# Antibody Fv design against a Flavobacteriaceae cupin domain-containing protein

Target sequence: MKVYNFWRPIVISLIILLLFSCKSKNETKPTITTLLETSESWNGNQLPNYLKGKPEVTILKVVIPSKTKLAIHKHSVINAAVVLKGELSVITEQKDTLHIKTGDAFTEVVDTWHYGINNGNVPAELIVFYAGVEGVPNTTAKQVE

Starting Fv, numbered sequentially along each chain: VH: EVQLQQSGAELVKPGASVKLSCTASGFTLRISNIHWVKQRPEQGLEWIGRIINQINKAKYDPKFQGKATITADTSSNTAYLQLSSLTSEDTAVYYCARFGRKDYWGQGTTLTVSS VL: DIVLTQSQKFMSTSVGDRVSVTCKASQNVDNYFAWYQQKPGQSPKALIYSATNRASGVPDRFTGSGSGTDFTLTISNVQSEDLAEYFCQQSYSDLFTFGGGTKLEIK

Computed backbone of the complex, before any changes:
Amino acid sequence: MKVYNFWRPIVISLIILLLFSCKSKNETKPTITTLLETSESWNGNQLPNYLKGKPEVTILKVVIPSKTKLAIHKHSVINAAVVLKGELSVITEQKDTLHIKTGDAFTEVVDTWHYGINNGNVPAELIVFYAGVEGVPNTTAKQVE
Amino acid sequence: EVQLQQSGAELVKPGASVKLSCTASGFTLRISNIHWVKQRPEQGLEWIGRIINQINKAKYDPKFQGKATITADTSSNTAYLQLSSLTSEDTAVYYCARFGRKDYWGQGTTLTVSS
Amino acid sequence: DIVLTQSQKFMSTSVGDRVSVTCKASQNVDNYFAWYQQKPGQSPKALIYSATNRASGVPDRFTGSGSGTDFTLTISNVQSEDLAEYFCQQSYSDLFTFGGGTKLEIK
């Protein structure tokens, strides 16, 4: 009868020691990284005060295909975004231009005509937050004539 | 942890130009705009302008158009104030600042314009 | 530019007093308004933001009031360390401005 079984407790003990070592190495403090802290839109205009009224928060996931230009629009409420993937340019009618990529955050212009364009080779993915009020549209498309 | 460290005192002649620096630590310039403020001896505070770091564009009080040029280099995390055609009226302490939920001010740079 | 006028350039007071520093804007600035303290030899320090909110670490004896065009910084129970110059500031316009300052002396 082979005493192979006496080696199994040693292997199990080594695995337990490795697990404890890995566990102690993985103790880290939570970290906080400020991505944005501002009272201005990305082009330096002052943000309006928060609207008064019954709150209606909207969170969108926006996916913009590569080589895609969005329609010109404006927002009547404070809104902010974070880029999850890819890149995007945001351009106002006054030609102010923001270039953003993965990990970047920004506060969008308010009551200002602008459009986004993805000139990159991959889709751009954003999370967009609107600090809205019931009965007030977040976005208005420009009437093109 | 947030600091704005300004360059040292300058003594310059009338008619010259000078470039003052303001280096940020504890945050990146990308997330906040840097303002410049002038204070002449025994005088009040004058807002010069700010650099809008996300688009690298400066805005100025009209009194400083043509006098001041505000720039930033995000790779070195440093904002700059250049003053041209210096006169005795430019003798002042110059502050850089980040305004927001908590304000941060540099220590000030003393500029003396003297013959 | 929006002009901020602090009509009192100097004020003298005693420890324990209540003083008010006033600031008048040349046009409506809503609550886009702040108060700064500058002690001798130091950089300015925020006291009040959005007209009425104390900045972090500012003692309760500092109170901001007003909106629109007329603003007041009130210091109750003045302390010797309140010897400073006080400035108002507006951020309503994308061209910021400061008031001319009010020096508070403690006798």

All structures and binding effects here are model predictions, and experiments might show something different.

## Step 1: heavy Lys59Ser/Arg101Lys, light Tyr32Asn/Tyr92Leu

Predicted affinity fell sharply, and the variant could not be placed reliably on the target. Light Tyr32 had packed against target Asn49 and hydrogen-bonded to the backbone of Leu47 and Asn49, while heavy Arg101 had formed a salt bridge with target Glu37. The shorter replacements may have weakened either hold. Heavy Lys59 and light Tyr92 had only grazed the target.

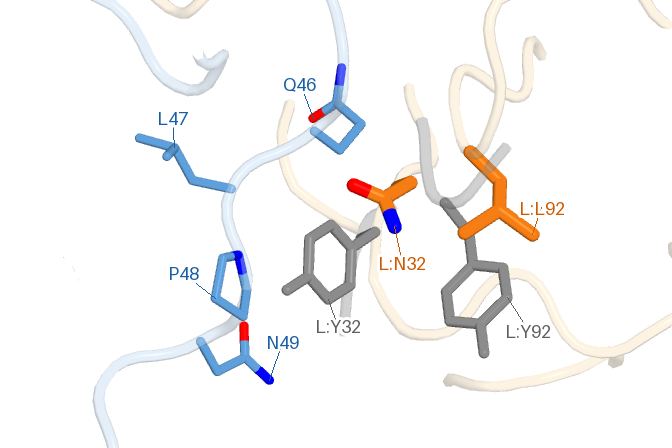
Light Tyr32Asn/Tyr92Leu near target Gln46 to Asn49, with old side chains gray, new ones orange and target residues blue. Throughout, dashed lines are the polar contacts of just the one model drawn; a bond that most other predictions lack is treated as absent in the text.

## Step 2: heavy Ser32Glu/Arg50Lys/Lys57Gly/Lys59Arg

This was a large predicted loss, again without a dependable pose. In CDR-H2, Arg50 had paired with target Glu40 and bonded to the Gly44 backbone, and Lys57 had paired with target Asp96. Glycine cannot form that salt bridge, and heavy Glu32 probably brought negative charge close to target Glu37.

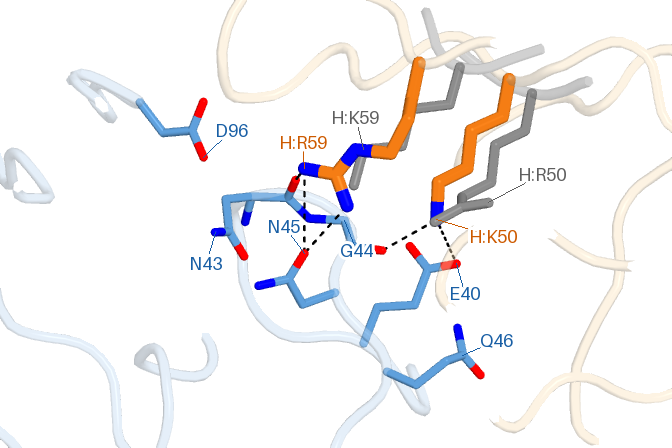
Heavy Arg50Lys/Lys59Arg near target Glu40, Asn43 to Gln46 and Asp96.

## Step 3: heavy Leu29Phe/Gln54Arg, light Phe96Tyr

The modelled interface improved, and this became the working design. Heavy Arg54 kept glutamine's hydrogen bond to the target Ala105 backbone, and its longer side chain also packed against the strand residues Leu98 and Phe106. In CDR-L3, Tyr96 hydrogen-bonded to target Gln46, where phenylalanine had only packed. Either change could have helped offset the loss of heavy Arg50's salt bridge and some heavy Ile31 packing. Heavy position 29 had no lasting contact before or after.

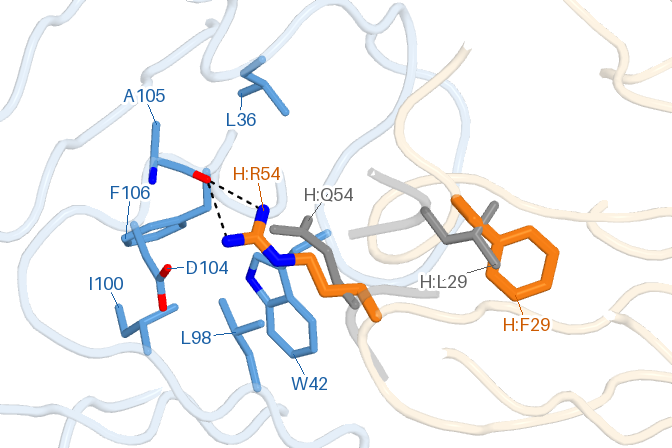
Heavy Gln54Arg/Leu29Phe with target Trp42, Leu98, Ala105 and Phe106.

## Step 4: heavy Asp103Asn, light Asp94Asn

By the model, this variant was more likely to bind, and both swaps were kept. Light Asn94 hydrogen-bonded to target Asn45, which the aspartate had only brushed. Heavy position 103 stayed off the target, but its neighbor Lys102 gained a salt bridge with target Glu37. Removing negative charge plausibly suited this acidic site.

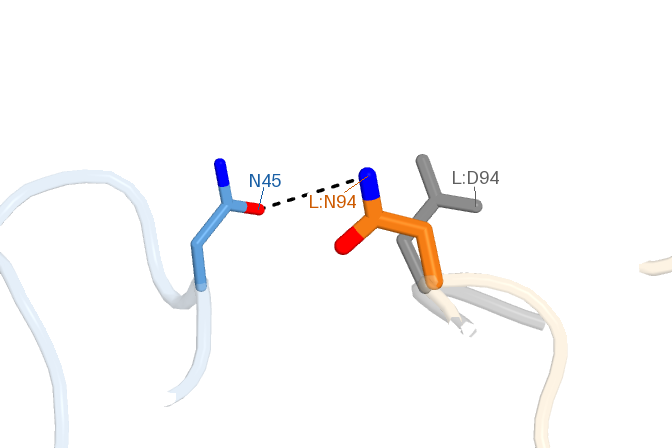
Light Asp94Asn beside target Asn45.

## Step 5: heavy Ile55Arg, light Tyr32Leu/Ser91Arg

The modelled interface deteriorated badly, so the working design stood. Heavy Ile55 had nestled against target Trp42, Asn43 and the Asp96 to Leu98 strand. Arginine kept only the Trp42 packing, and although it bonded to the Thr97 backbone and paired with Asp96, heavy Lys57 lost its own bridge to that aspartate. Light Leu32 kept none of the tyrosine's contacts, and light Arg91 merely grazed target Gln46.

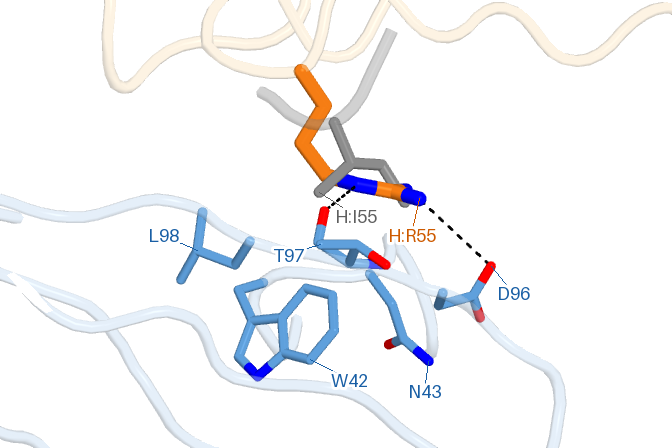
Heavy Ile55Arg among target Trp42, Asn43 and Asp96 to Leu98.

## Step 6: heavy Ile31Lys/Lys57Arg/Gly100Leu, light Leu95Val

Predicted affinity rose, and these swaps were carried forward. Heavy Arg57 preserved the salt bridge to target Asp96, packed against it, and reached the backbone of Gln94 and Lys95, as suits a guanidinium group with several hydrogen-bond donors. In CDR-H3, Leu100 packed against target Glu40 and Gln46, where glycine had offered no side chain. These were the likeliest contributors, since heavy Lys31 and light Val95 made little or no contact.

Elsewhere, light Ser91 gained hydrogen bonds to target Gln46. Light Asn94 lost its bond to target Asn45, and heavy Arg50 its bond to Gly44.

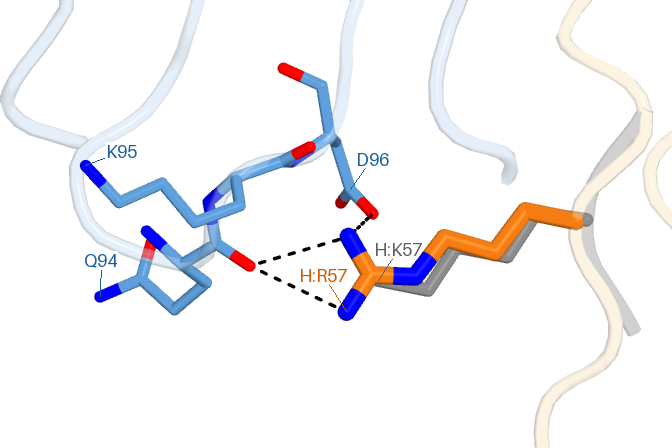
Heavy Lys57Arg beside target Gln94, Lys95 and Asp96.

## Step 7: light Asn53Tyr/Tyr96Trp

A large predicted loss followed, and neither swap was kept. Light position 53 lay off the interface, and Trp96 only skimmed target Glu40 and Gln46, as the tyrosine did by then. The damage appeared to be indirect: heavy Leu100 shifted from those residues to target Thr38, and heavy Lys102 lost its salt bridge to target Glu37.

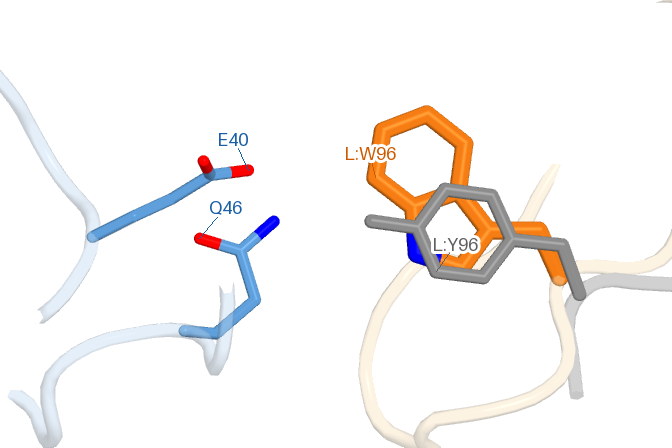
Light Tyr96Trp near target Glu40 and Gln46.

## Step 8: heavy Ile55Trp, light Asp30Tyr/Ser91Leu

The model made binding far less likely and found no convincing pose. Tryptophan may have been too bulky for heavy Ile55's place between target Trp42 and Leu98. Leucine also lacked the hydroxyl that light Ser91 had offered to target Gln46. Light Asp30 had been only in slight contact with target Asn49.

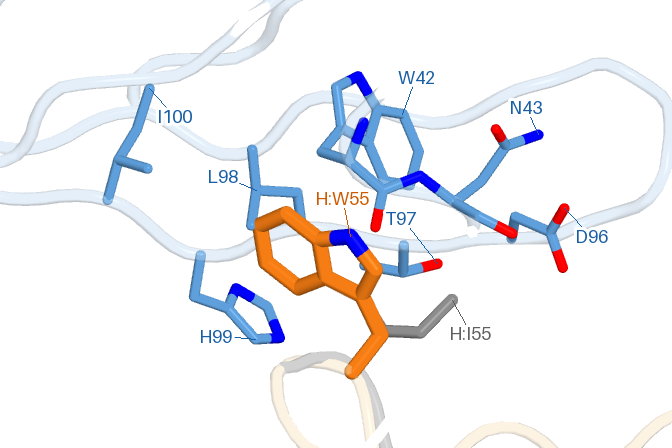
Heavy Ile55Trp, laid onto the earlier design's pose, with target Trp42, Asn43 and Asp96 to Ile100.

## Step 9: light Tyr32Glu/Tyr96Glu

Predicted affinity dropped steeply. Light Glu32 still packed against target Gln46 but lost the tyrosine's bonds to the Leu47 and Asn49 backbone. A carboxylate cannot stand in for a hydroxyl as a hydrogen-bond donor. Light Glu96 left the target, perhaps repelled by Glu40, and light Ser91 also let go of target Gln46.

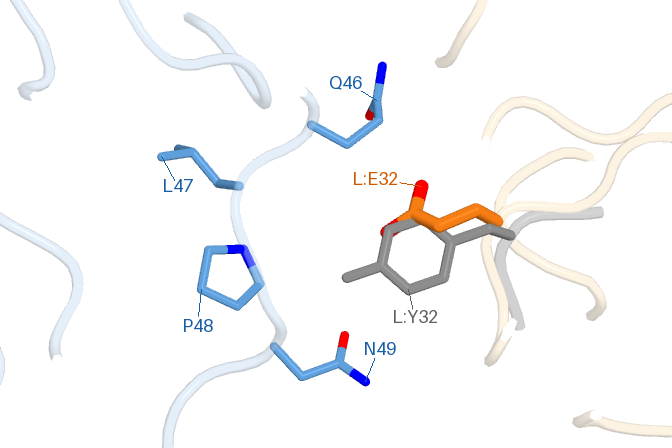
Light Tyr32Glu beside target Gln46 to Asn49.

## Step 10: light Asn53Tyr/Ala55Gln/Tyr96Trp

Predicted affinity was essentially unchanged, and the working design stayed. Neither CDR-L2 position held a steady contact, and light Trp96 only brushed target Gln46. This variant differed from step 7 by Ala55Gln alone, so that swap apparently offset the earlier loss, though no direct contact explained it.

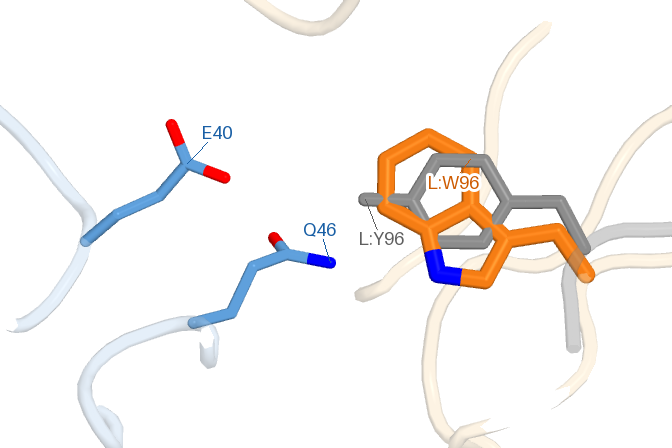
Light Tyr96Trp with target Glu40 and Gln46.

## Step 11: heavy Arg54Trp/Ile55Met, light Tyr32Glu/Asn94Leu

The result was a large predicted loss with no settled pose. The swaps replaced heavy Arg54 and Ile55, which had both packed against target Leu98, along with light Tyr32 and its backbone bonds. Disturbing both chains' holds at once may have been too much. Light Asn94 had been marginal by this point.

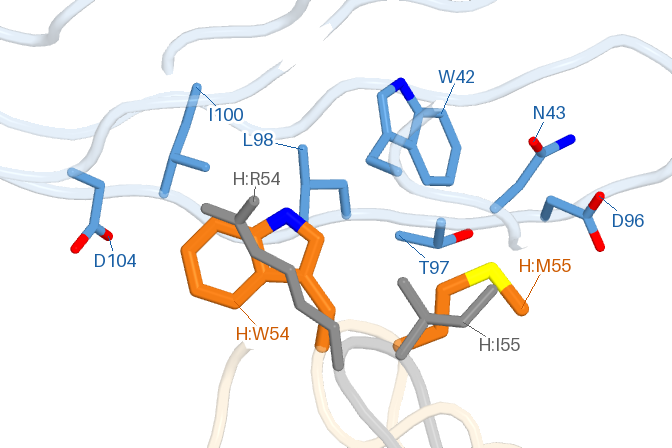
Heavy Arg54Trp/Ile55Met near target Trp42, Asp96 to Leu98 and Ile100.

## Step 12: heavy Arg54Ser, light Asp30Tyr/Tyr32Ile/Tyr96His

This variant was much less likely to bind, by the model, and its placement was uncertain. Serine was probably too short to reproduce heavy Arg54's reach to target Leu98, Ala105 and Phe106. Isoleucine had no polar group to replace the light Tyr32 hydroxyl. Light positions 30 and 96 had been peripheral.

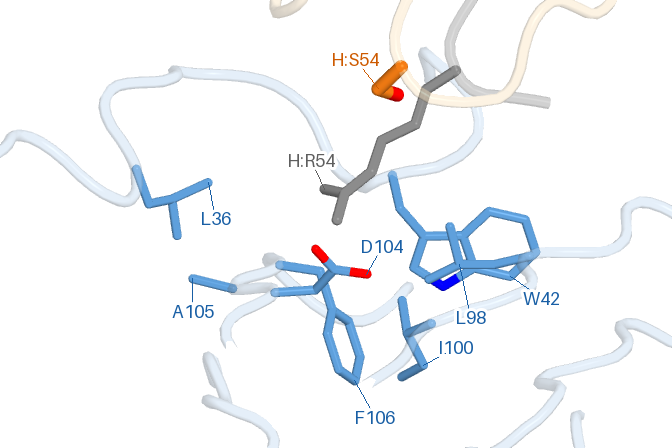
Heavy Arg54Ser near target Leu98, Ala105 and Phe106.

## Step 13: heavy Phe99Leu, light Ala55Gln/Tyr96Trp

These swaps gave a predicted gain and entered the working design. Heavy Leu99 and light Gln55 had no steady target contact, and light Trp96 only grazed target Gln46, although heavy Arg50 recovered its bond to the target Gly44 backbone. Compared with step 10, the variant added heavy Phe99Leu and omitted light Asn53Tyr. Either difference might have helped the loops settle, but the contacts explained little.

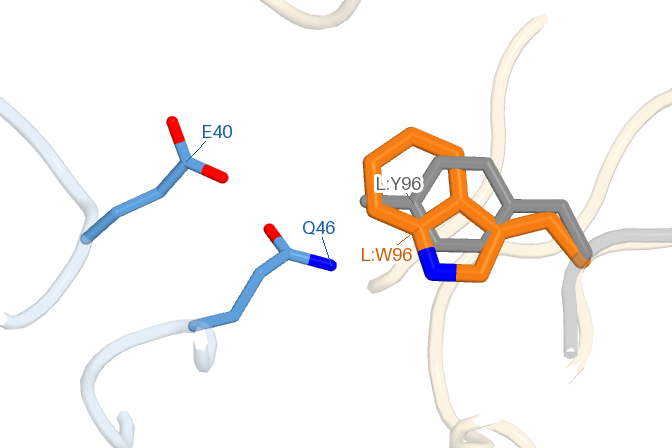
Light Tyr96Trp beside target Glu40 and Gln46.

## Step 14: heavy Arg57Lys/Leu100Glu, light Tyr92Ser

Predicted affinity fell, and the swaps were dropped. Heavy Lys57 kept the packing and salt bridge with target Asp96 but lost the backbone bonds to Gln94 and Lys95. Heavy Glu100 hydrogen-bonded to target Gln46, yet replaced leucine's packing with a like charge next to target Glu40. Both changes plausibly hurt. Light Ser92 gave up only a faint contact with target Gln46.

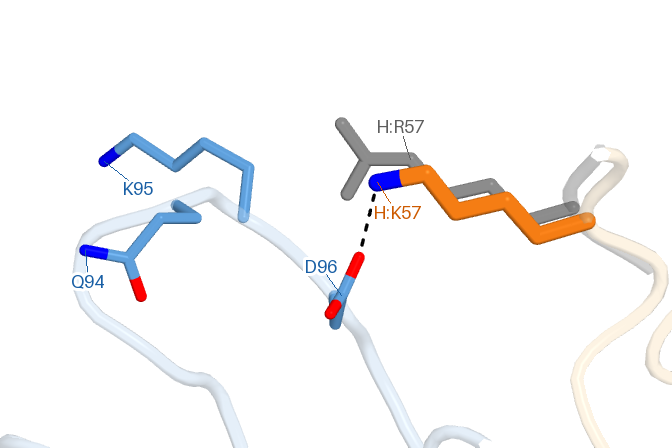
Heavy Arg57Lys with target Gln94, Lys95 and Asp96.

## Step 15: heavy Lys102Glu, light Asp30Leu/Tyr32Asn

The modelled interface deteriorated severely. Heavy Lys102 had held target Glu37 through packing, a backbone bond and a salt bridge, all of which vanished with the charge reversal. Light Leu30 lost the hydrogen bond that aspartate was by then making to target Asn49. Light Asn32 bonded to target Gln46 but no longer reached the Leu47 and Asn49 backbone.

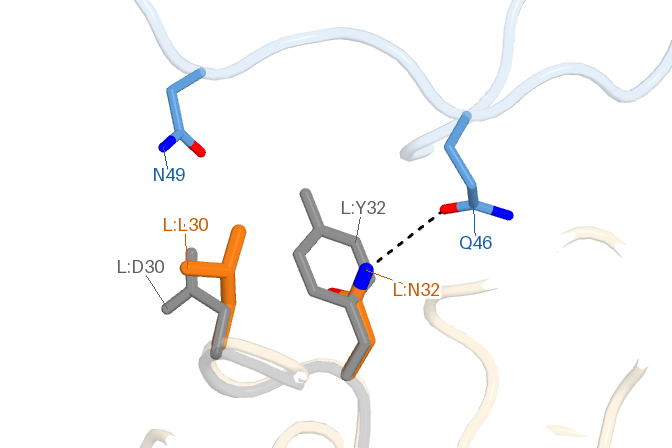
Light Tyr32Asn/Asp30Leu near target Gln46 and Asn49, with the old binder laid onto the new pose.

## Step 16: heavy Ile52Leu/Arg54Ala, light Tyr92Gln

The model gave this variant a much lower chance of binding. Heavy Ala54 hardly reached target Leu98 and lost the Ala105 backbone bond, the most evident likely cause. Heavy Leu52 kept its packing on target Asn43 and added Gly44. Light Gln92 lost contact with the target, while light Tyr32 and Ser91 loosened their holds.

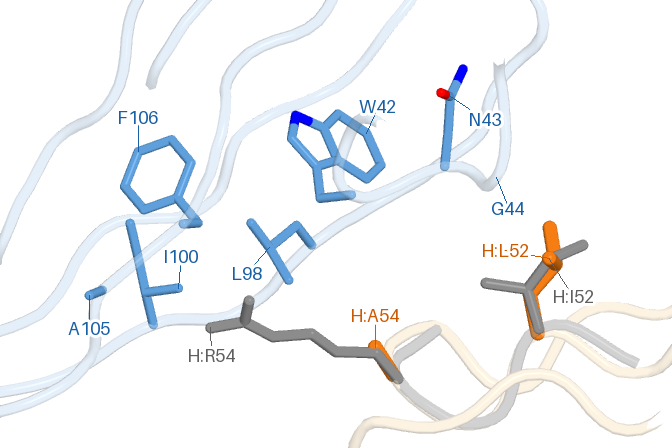
Heavy Arg54Ala/Ile52Leu near target Asn43, Gly44, Leu98 and Ala105.

## The resulting design

The best design came from step 13 and combined the swaps of steps 3, 4, 6 and 13. It was far more likely to bind than the start, by the model, and its interface was predicted with confidence.

Final sequence: VH: EVQLQQSGAELVKPGASVKLSCTASGFTFRKSNIHWVKQRPEQGLEWIGRIINRINRAKYDPKFQGKATITADTSSNTAYLQLSSLTSEDTAVYYCARLLRKNYWGQGTTLTVSS VL: DIVLTQSQKFMSTSVGDRVSVTCKASQNVDNYFAWYQQKPGQSPKALIYSATNRQSGVPDRFTGSGSGTDFTLTISNVQSEDLAEYFCQQSYSNVWTFGGGTKLEIK

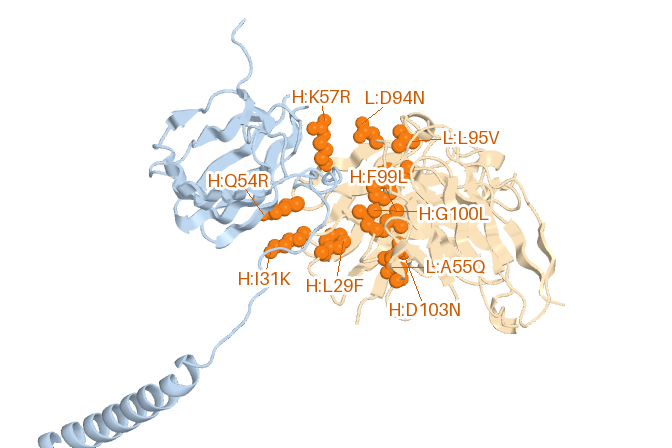
The whole final complex, with the target pale blue, the binder pale orange and side chains that differ from the start as orange spheres.

## What the target wants

The predictions favored positive charge facing the target's acidic residues: heavy Arg101 and Lys102 at Glu37, and heavy Arg57 and Lys59 at Asp96. Arginine suited heavy position 57 because it also reached the neighboring backbone. Target Glu40 took a hydrogen bond from heavy Asn33 and packing from heavy Leu100.

At the target's strands and the adjoining Trp42 to Gly44 loop, the model favored a long hydrogen-bond donor at heavy 54 and a compact, branched hydrophobe at heavy 55, supported by heavy Arg50 and Ile52. Along target Gln46 to Asn49, it favored light Tyr32 for both packing and backbone bonds, with small polar partners at light 30, 31 and 91.

The predictions argued against adding acidic side chains near target Glu37 or Glu40, shortening heavy Arg54, and replacing heavy Ile55 or light Tyr32. Every variant that replaced that tyrosine was a large predicted loss. These swaps always came with others, so their individual effects remain inferences.